The target was alanine--glyoxylate transaminase from Actinomycetota, possibly a single domain of the enzyme.

Target sequence: MASTHALANLDYIEENELQHNAQRVGKFLFDGLKELEDRYDVVGEVRGKGLMIGIEMVKDGETKEPHPDGAVQVLEACKEQGLLIGKGGLYGNALRLAPPLIVTEEDAARAIETLDVAFGRVQEGVL

Starting nanobody binder, numbered sequentially along the chain: QVQLQESGGGLVQAGGSLRLSCAASGNLSDILLVGWYRQAPGKEREFVAAILGGGSTYYADSVKGRFTISRDNAKNTVYLQMNSLKPEDTAVYYCASPAPRYWGQGTQVTVSS

A model of the two together, with the target as the first chain:
Amino acid sequence: MASTHALANLDYIEENELQHNAQRVGKFLFDGLKELEDRYDVVGEVRGKGLMIGIEMVKDGETKEPHPDGAVQVLEACKEQGLLIGKGGLYGNALRLAPPLIVTEEDAARAIETLDVAFGRVQEGVL
Amino acid sequence: QVQLQESGGGLVQAGGSLRLSCAASGNLSDILLVGWYRQAPGKEREFVAAILGGGSTYYADSVKGRFTISRDNAKNTVYLQMNSLKPEDTAVYYCASPAPRYWGQGTQVTVSS
């Protein structure tokens, strides 16, 4: 009885530390990606729900016309750099990123860097 | 590509302060993010602090409240003010833009007990 209770408490503490780490690094990642919204017209919206980050690809910031080809370009550029992200949404223009619980700030910085480059390439293609 | 160069390291007593500089070779305002990292002997490199172009700052739990990261775009420099230094802060400190995976020479910080 006491051994089982002690083991459950250790598991609970470890899970909370991992969740705290993921939330801290996730905030860094979200804030960095949110700045890309301002930097690139092809980034329509960066939104977060818990640790899930969604990125809407658009052809321009005023019309918000969906840019599914741009989403594909970003996904492929990220894949080339070893960053696997999801794609979806009604128009196929939404990218999804969910950092694992063991994500580091260095990992988040690299993800922000990879997306910065990818969004830049999509924006140059629209011009 | 903007290059970053660390300086300002040295030997300091526990409880003391030191300010590191990260000088950019180009226009710092073009860099989305500058991060400070450190690596002690025999340990993995770890995150210390970061500052985004918009001014938001992030700190590892181990340095929060003691270290302050700032940027001066006019001087093309990011600073790391390190207060209340402890022996466990001893490491080589690196600054990096998130664009490249290349690390510079770093600057040695040694905190004596």

All structures and binding effects described here were predicted by computation, not measured in the laboratory.

The first design carried Leu33Val in the binder's CDR1, where leucine had rested against target Phe28 and Ile112. Its affinity was estimated to be higher than that of the starting nanobody, and it became the current lead. Valine kept Phe28 and met Ala109 in place of Ile112, suggesting that a shorter hydrophobic side chain fitted this nonpolar patch better.

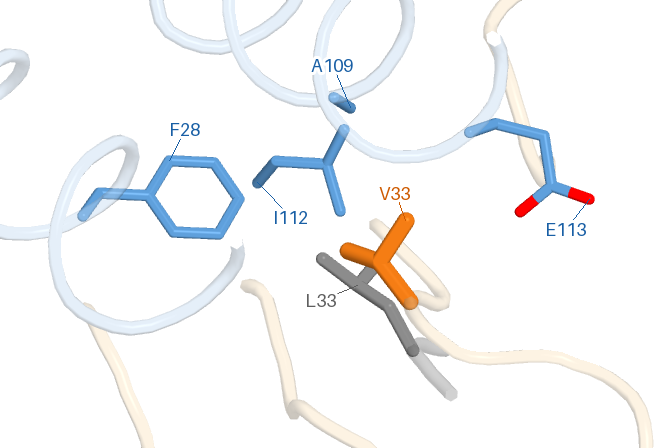
Leu33Val near target Phe28, Ala109, Ile112 and Glu113, with the old side chain gray, the new one orange and target residues blue. The close-ups each come from a single predicted structure, whose polar contacts are dashed; the text goes by what most predictions agree on, which may be fewer bonds.

Gly54Pro in CDR2 was paired with Ser97Glu in CDR3. The glycine backbone had hydrogen-bonded to target Glu35, and the serine had grazed Glu113. This variant was expected to bind much more weakly than the current lead. Proline, which has no backbone NH, touched Glu35 without the hydrogen bond, Glu97 brought a like charge near Glu113, and binder Val33 lost target Phe28. Either swap could have been responsible.

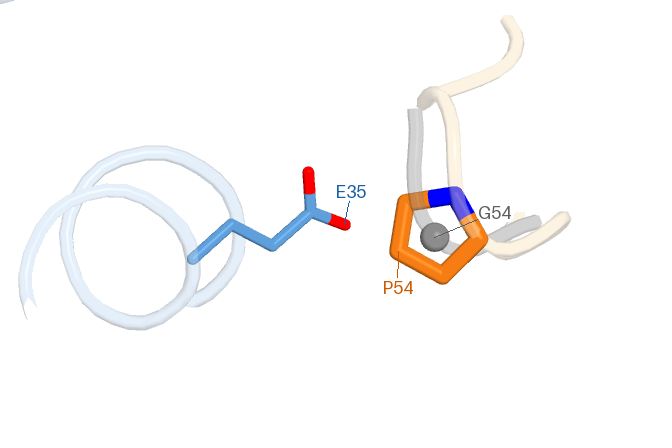
Gly54Pro beside target Glu35.

Asp30Asn altered a CDR1 residue whose backbone hydrogen-bonded to target Arg39. Engagement with the target was predicted to be preserved, and the lead was unchanged. Asparagine made the same backbone bond, so the negative charge appeared dispensable.

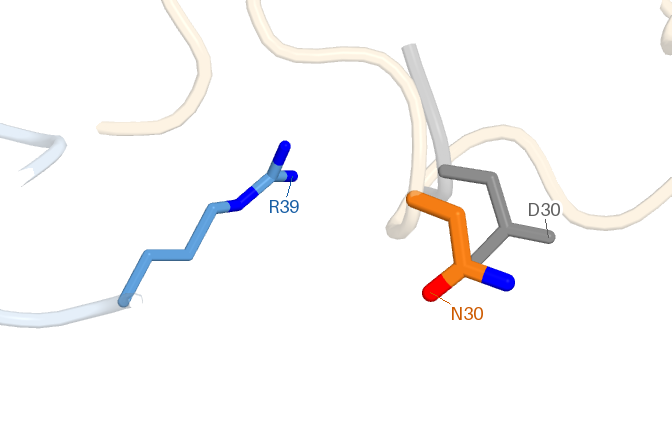
Asp30Asn beside target Arg39.

The next design combined Leu32Met, Leu52Val and Gly53His. Binder Leu32 had lain against target Glu35, Leu36, Ile112 and Asp116, and Leu52 against Phe28, Asp31, Gly32 and Glu35, while Gly53 only brushed Glu35. The variant was expected to fall far short of the current lead in binding. Methionine kept the old contacts and added Arg39, to which His53 hydrogen-bonded, but Val52 retained only Glu35, and binder Tyr58 lost its hydrogen bond to target Asp31. Reduced coverage at position 52 was a plausible cause, though it was not isolated.

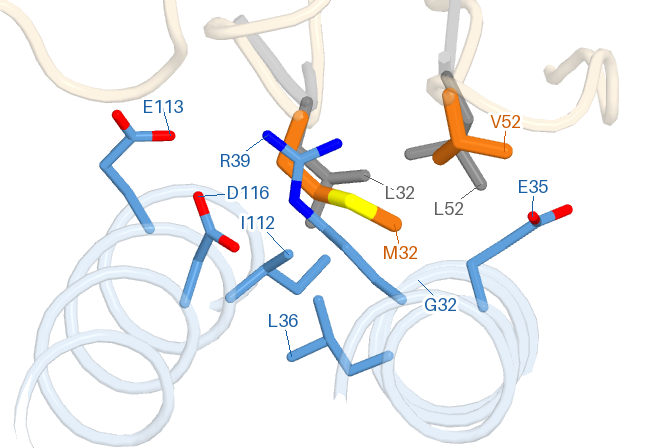
Leu32Met and Leu52Val near target Gly32, Glu35, Leu36, Arg39, Ile112 and Asp116.

Gly53Asn added a side chain where CDR2 made only glancing contact with target Glu35. Predicted binding was comparable to that of the current lead, and the swap was not kept. Asparagine touched Glu35 just as lightly, apparently tolerated without contributing.

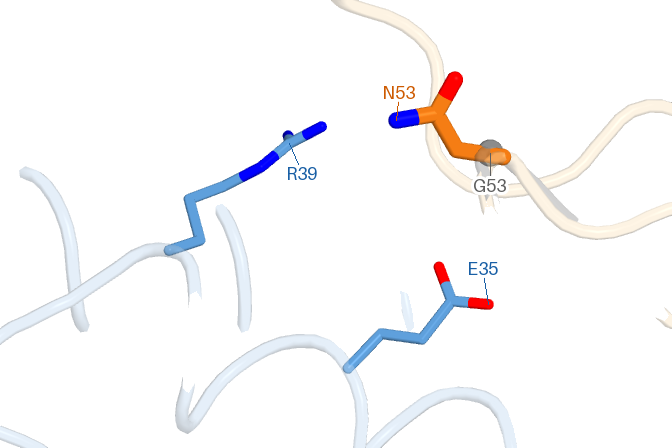
Gly53Asn near target Glu35 and Arg39.

Leu32Lys and Pro100Asp replaced the leucine lying against target Leu36 and Ile112 and a CDR3 proline that skimmed Arg110. The estimated affinity was far lower than that of the current lead. Lys32 reached Arg39 and Asp116 and made a backbone hydrogen bond to Glu113, but it left the hydrophobic pair and placed its positive charge near that of Arg39. Binder Asp30 lost its bond to Arg39, and Asp100 found no lasting partner. Charge at position 32 probably hurt, although the second swap may have contributed.

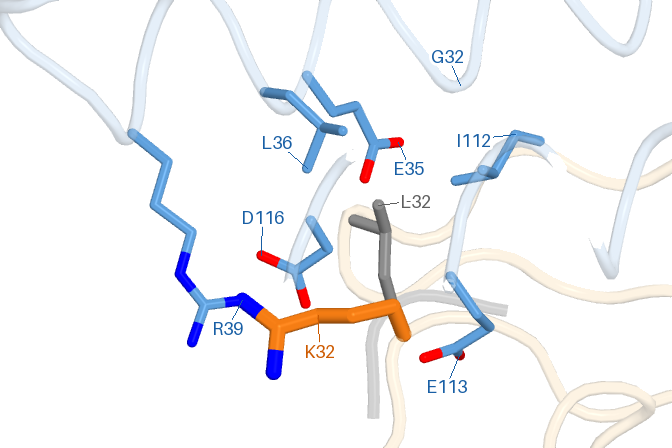
Leu32Lys near target Glu35, Leu36, Arg39, Ile112, Glu113 and Asp116.

Asp30Trp put a large aromatic residue at the position whose backbone bonded to target Arg39. One would have expected this variant to bind more weakly than the current lead. Tryptophan hardly met Arg39, and binder Leu32 lost contact with target Asp116, suggesting that the bulk displaced this stretch of CDR1.

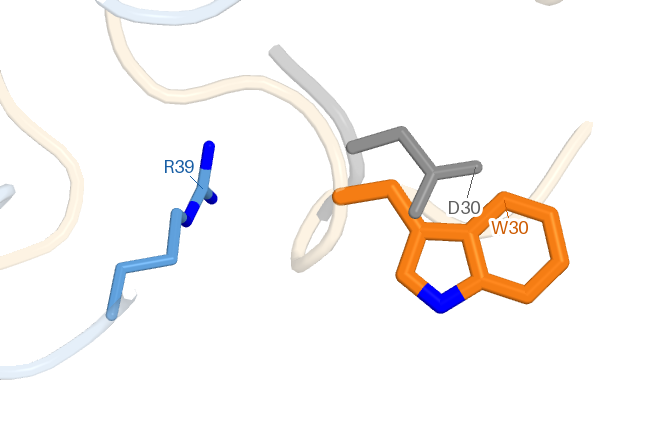
Trp in place of Asp30, beside target Arg39.

Leu52Pro changed the CDR2 leucine that covered target Phe28, Asp31, Gly32 and Glu35. Engagement was predicted to be severely impaired relative to the current lead. No reliable binding geometry emerged, so new contacts could not be assigned. Proline probably lacked the reach of leucine and may also have distorted the loop.

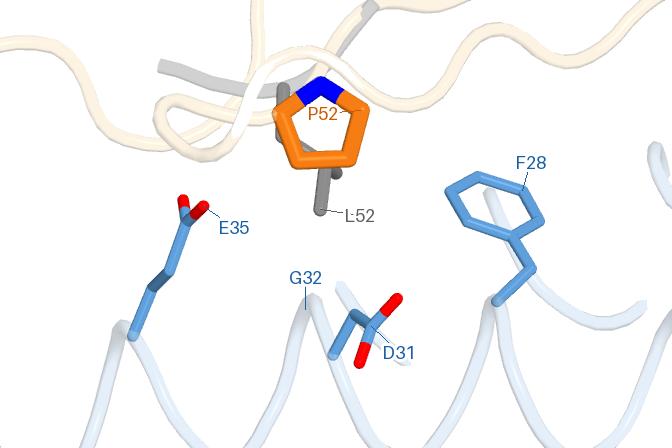
Leu52Pro with target Phe28, Asp31, Gly32 and Glu35.

Leu52Lys placed a long, charged side chain over the same stretch, from target Phe28 to Glu35. This variant was also expected to fall well short of the current lead, and it could not be placed on the target with confidence. Although Asp31 and Glu35 are acidic, the surface over Phe28 and Gly32 seemed to need nonpolar cover more than a complementary charge.

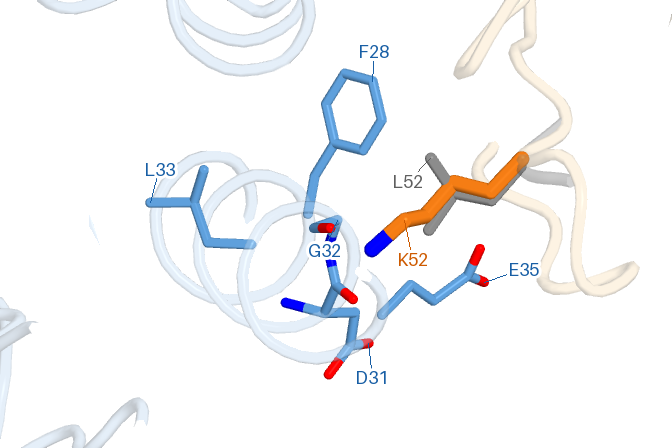
Leu52Lys laid onto the earlier design's pose, with target Phe28, Asp31, Gly32 and Glu35.

Leu32Glu, Ala50Ile and Pro100Asp were made together. Binder Leu32 had covered target Leu36 and Ile112 between Glu35 and Asp116, Ala50 had touched Phe28, and Pro100 had grazed Arg110. Predicted binding was much poorer than for the current lead, and the pose was uncertain. A carboxylate among acidic and hydrophobic neighbors would plausibly be unfavorable at position 32, but its effect could not be separated from the other swaps.

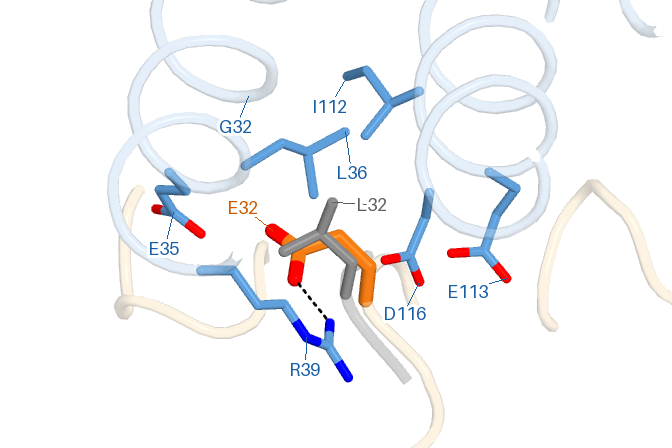
Leu32Glu near target Glu35, Leu36, Arg39, Ile112 and Asp116.

Gly53Asn was then combined with Ser56Gly, also in CDR2. Gly53 had brushed target Glu35, and Ser56 had no persistent contact. Affinity was estimated to be higher than that of the current lead, and both swaps were carried forward. Asn53 lightly touched Glu35 and Arg39, while Gly56 remained out of contact. Because Gly53Asn alone had been neutral, the gain pointed to Ser56Gly or to the pairing. The contacts did not explain it, though glycine may have eased the loop's turn.

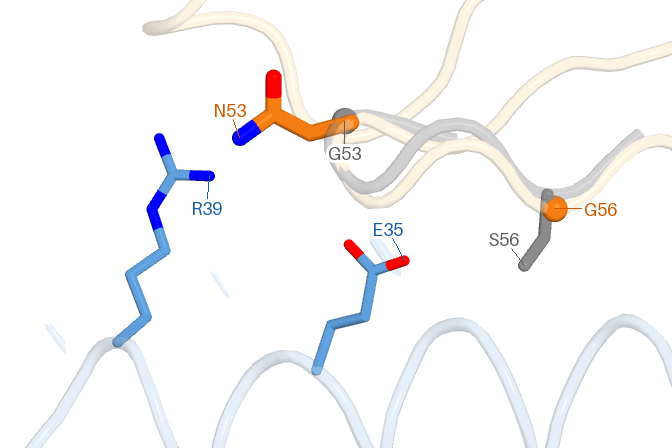
Gly53Asn and Ser56Gly, with target Glu35 and Arg39.

Gly54Ala added a methyl group to the residue whose backbone hydrogen-bonded to target Glu35. The variant was expected to bind about as tightly as the current lead and was not adopted. Alanine kept the bond and also leaned against Glu35. Together with the earlier proline design, this suggested that the backbone NH mattered more than the absence of a side chain.

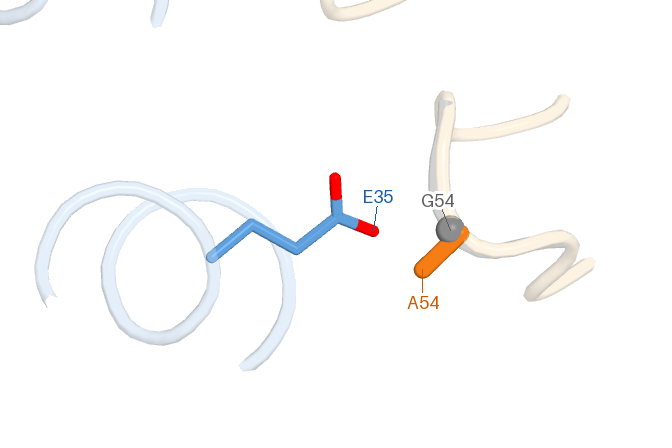
Gly54Ala beside target Glu35.

Ala99Glu changed a CDR3 residue that had sat against target Glu106 and made a backbone hydrogen bond to Arg110. Engagement was predicted to be impaired relative to the current lead. Glutamate lost both interactions and made only slight contact with Gln81, Arg110 and Glu113. A longer, negative side chain was probably ill suited to a site flanked by target glutamates.

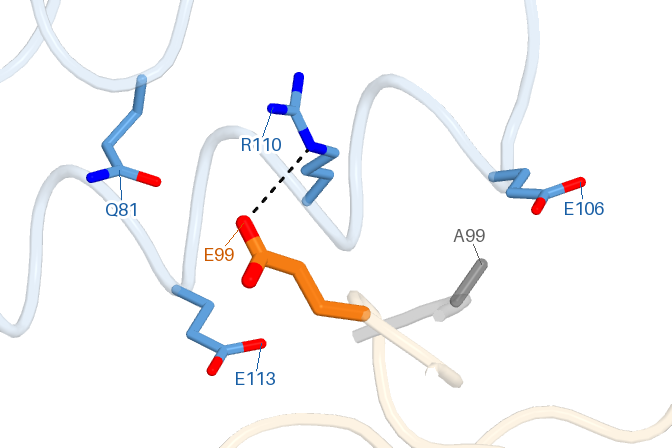
Ala99Glu near target Gln81, Glu106, Arg110 and Glu113.

Tyr58Phe removed the hydroxyl from a CDR2 residue that had lain against target Phe28 and Asp31 and hydrogen-bonded to the latter. The variant was expected to fall far below the current lead in binding. The ring left Asp31 and settled against Arg24, Val25, Phe28 and Glu105, while binder Val33 lost Phe28 and Leu52 lost Glu35. The hydroxyl had apparently held the bulky ring where it did not disturb neighboring contacts.

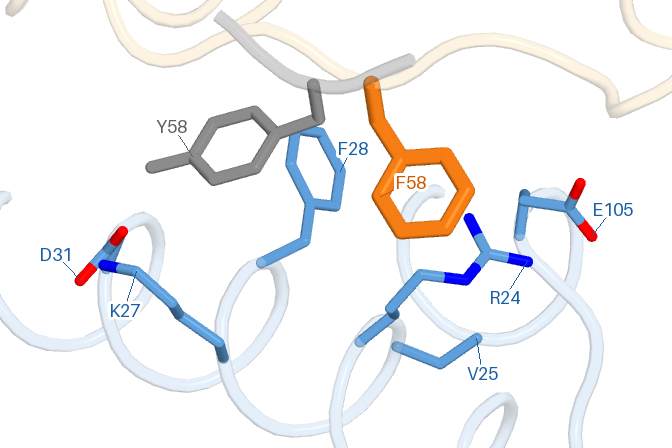
Tyr58Phe near target Arg24, Val25, Phe28, Asp31 and Glu105.

Another design combined Asp30Asn, Val34Ile and Tyr58Gly. Binder Asp30 had supplied the backbone bond to target Arg39, Val34 had no stable contact, and Tyr58 had engaged Phe28 and Asp31. Predicted binding was better than for the current lead, and all three swaps were retained. Asn30 kept its bond, Ile34 stayed off the target, and Gly58 only skimmed Phe28 and Glu105. The pose shifted. Binder Val33 traded Phe28 for Ile112 and Glu113, framework Phe47 took over from Tyr37 at target Glu106, and Ala50 left Phe28. Removing the ring altogether may have let the nanobody settle differently, but no swap could be credited alone.

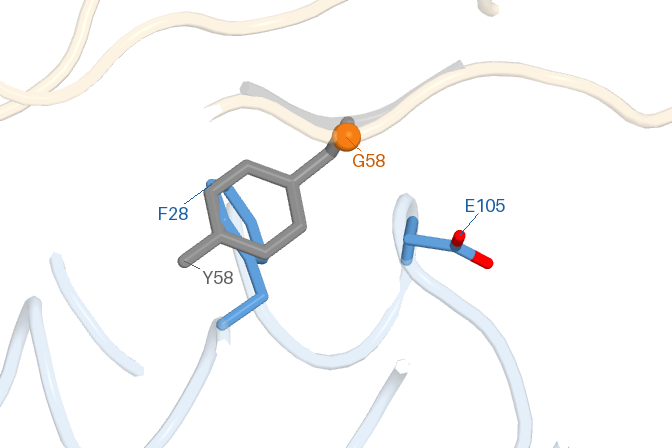
Tyr58Gly with target Phe28 and Glu105, the old binder laid onto the new pose.

Leu52Ile was paired with Gly58Ser. In the shifted pose, Leu52 had covered target Phe28, Asp31, Gly32 and Ile112, and Gly58 had grazed Phe28 and Glu105. The estimated affinity was lower than that of the current lead. Isoleucine kept those contacts and added Glu35, serine sat closer against Phe28 and Glu105, and binder Asn53 gained a hydrogen bond to Glu35. However, binder Leu32 lost target Leu36, and Ser97 and Ala99 lost their hydrogen bonds to Glu113. Gains in CDR2 seemed to come at the expense of the other loops.

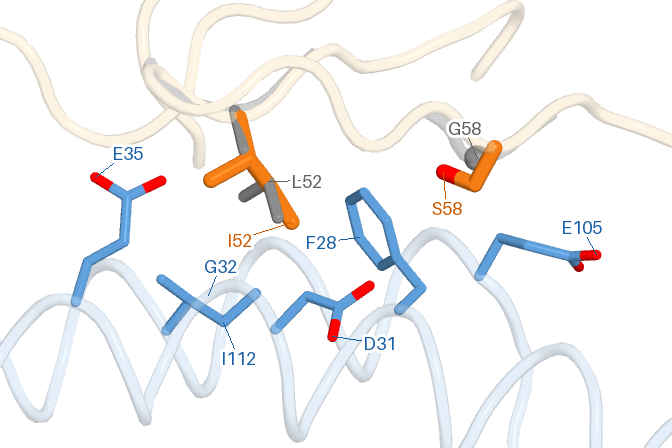
Leu52Ile and Gly58Ser near target Phe28, Asp31, Gly32, Glu35, Glu105 and Ile112.

Asn30Gln and Leu52Lys lengthened the residue bonded to target Arg39 and replaced the leucine over Phe28, Gly32 and Ile112. The variant was expected to bind much more weakly than the current lead, and no dependable pose was obtained. Lysine was the likelier cause, having produced the same result alone in an earlier background.

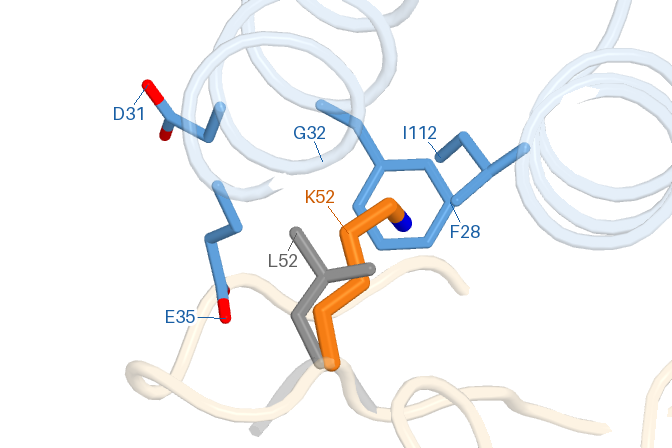
Leu52Lys laid onto the earlier design's pose, with target Phe28, Asp31, Gly32, Glu35 and Ile112.

The best design overall carried Asp30Asn, Leu33Val, Val34Ile, Gly53Asn, Ser56Gly and Tyr58Gly. It was predicted to bind far better than the starting nanobody, with a confidently modelled interface.

Final sequence: QVQLQESGGGLVQAGGSLRLSCAASGNLSNILVIGWYRQAPGKEREFVAAILNGGGTGYADSVKGRFTISRDNAKNTVYLQMNSLKPEDTAVYYCASPAPRYWGQGTQVTVSS

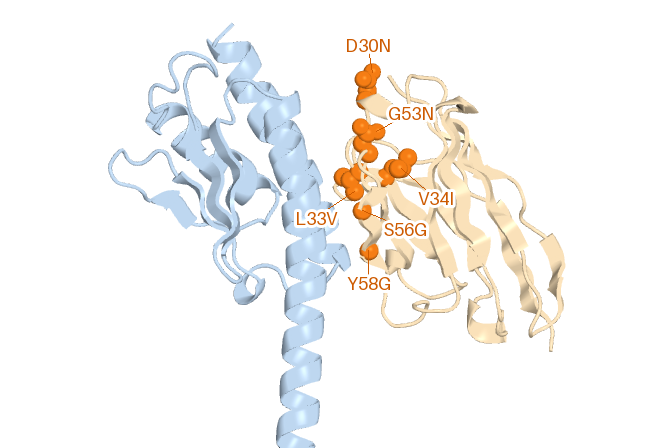
The whole final complex, with the target pale blue, the binder pale orange and side chains that differ from the start as orange spheres.

The predictions favored nonpolar cover for the helical surface formed by target Phe28, Gly32, Leu36, Ala109 and Ile112, supplied by leucines at binder positions 32 and 52 and a compact valine at 33. At the edge, they favored backbone hydrogen bonds from position 30 to target Arg39 and from 54 to Glu35, with Asp or Asn at 30 and Gly or Ala at 54. In the best model, binder Ser97 and Ala99 hydrogen-bonded to target Glu113, with Pro98 and Arg101 resting against it, while framework Phe47 met Glu105 and Glu106 and Lys64 formed a salt bridge with Glu105. Glycines at 56 and 58 were favored, though each was tested only alongside other swaps.

The predictions disfavored proline or lysine at 52, tryptophan at 30, phenylalanine at 58 and glutamate at 99. Less certainly, because other swaps accompanied them, they also argued against charge at 32, valine or isoleucine at 52, proline at 54 and an acidic residue at 97.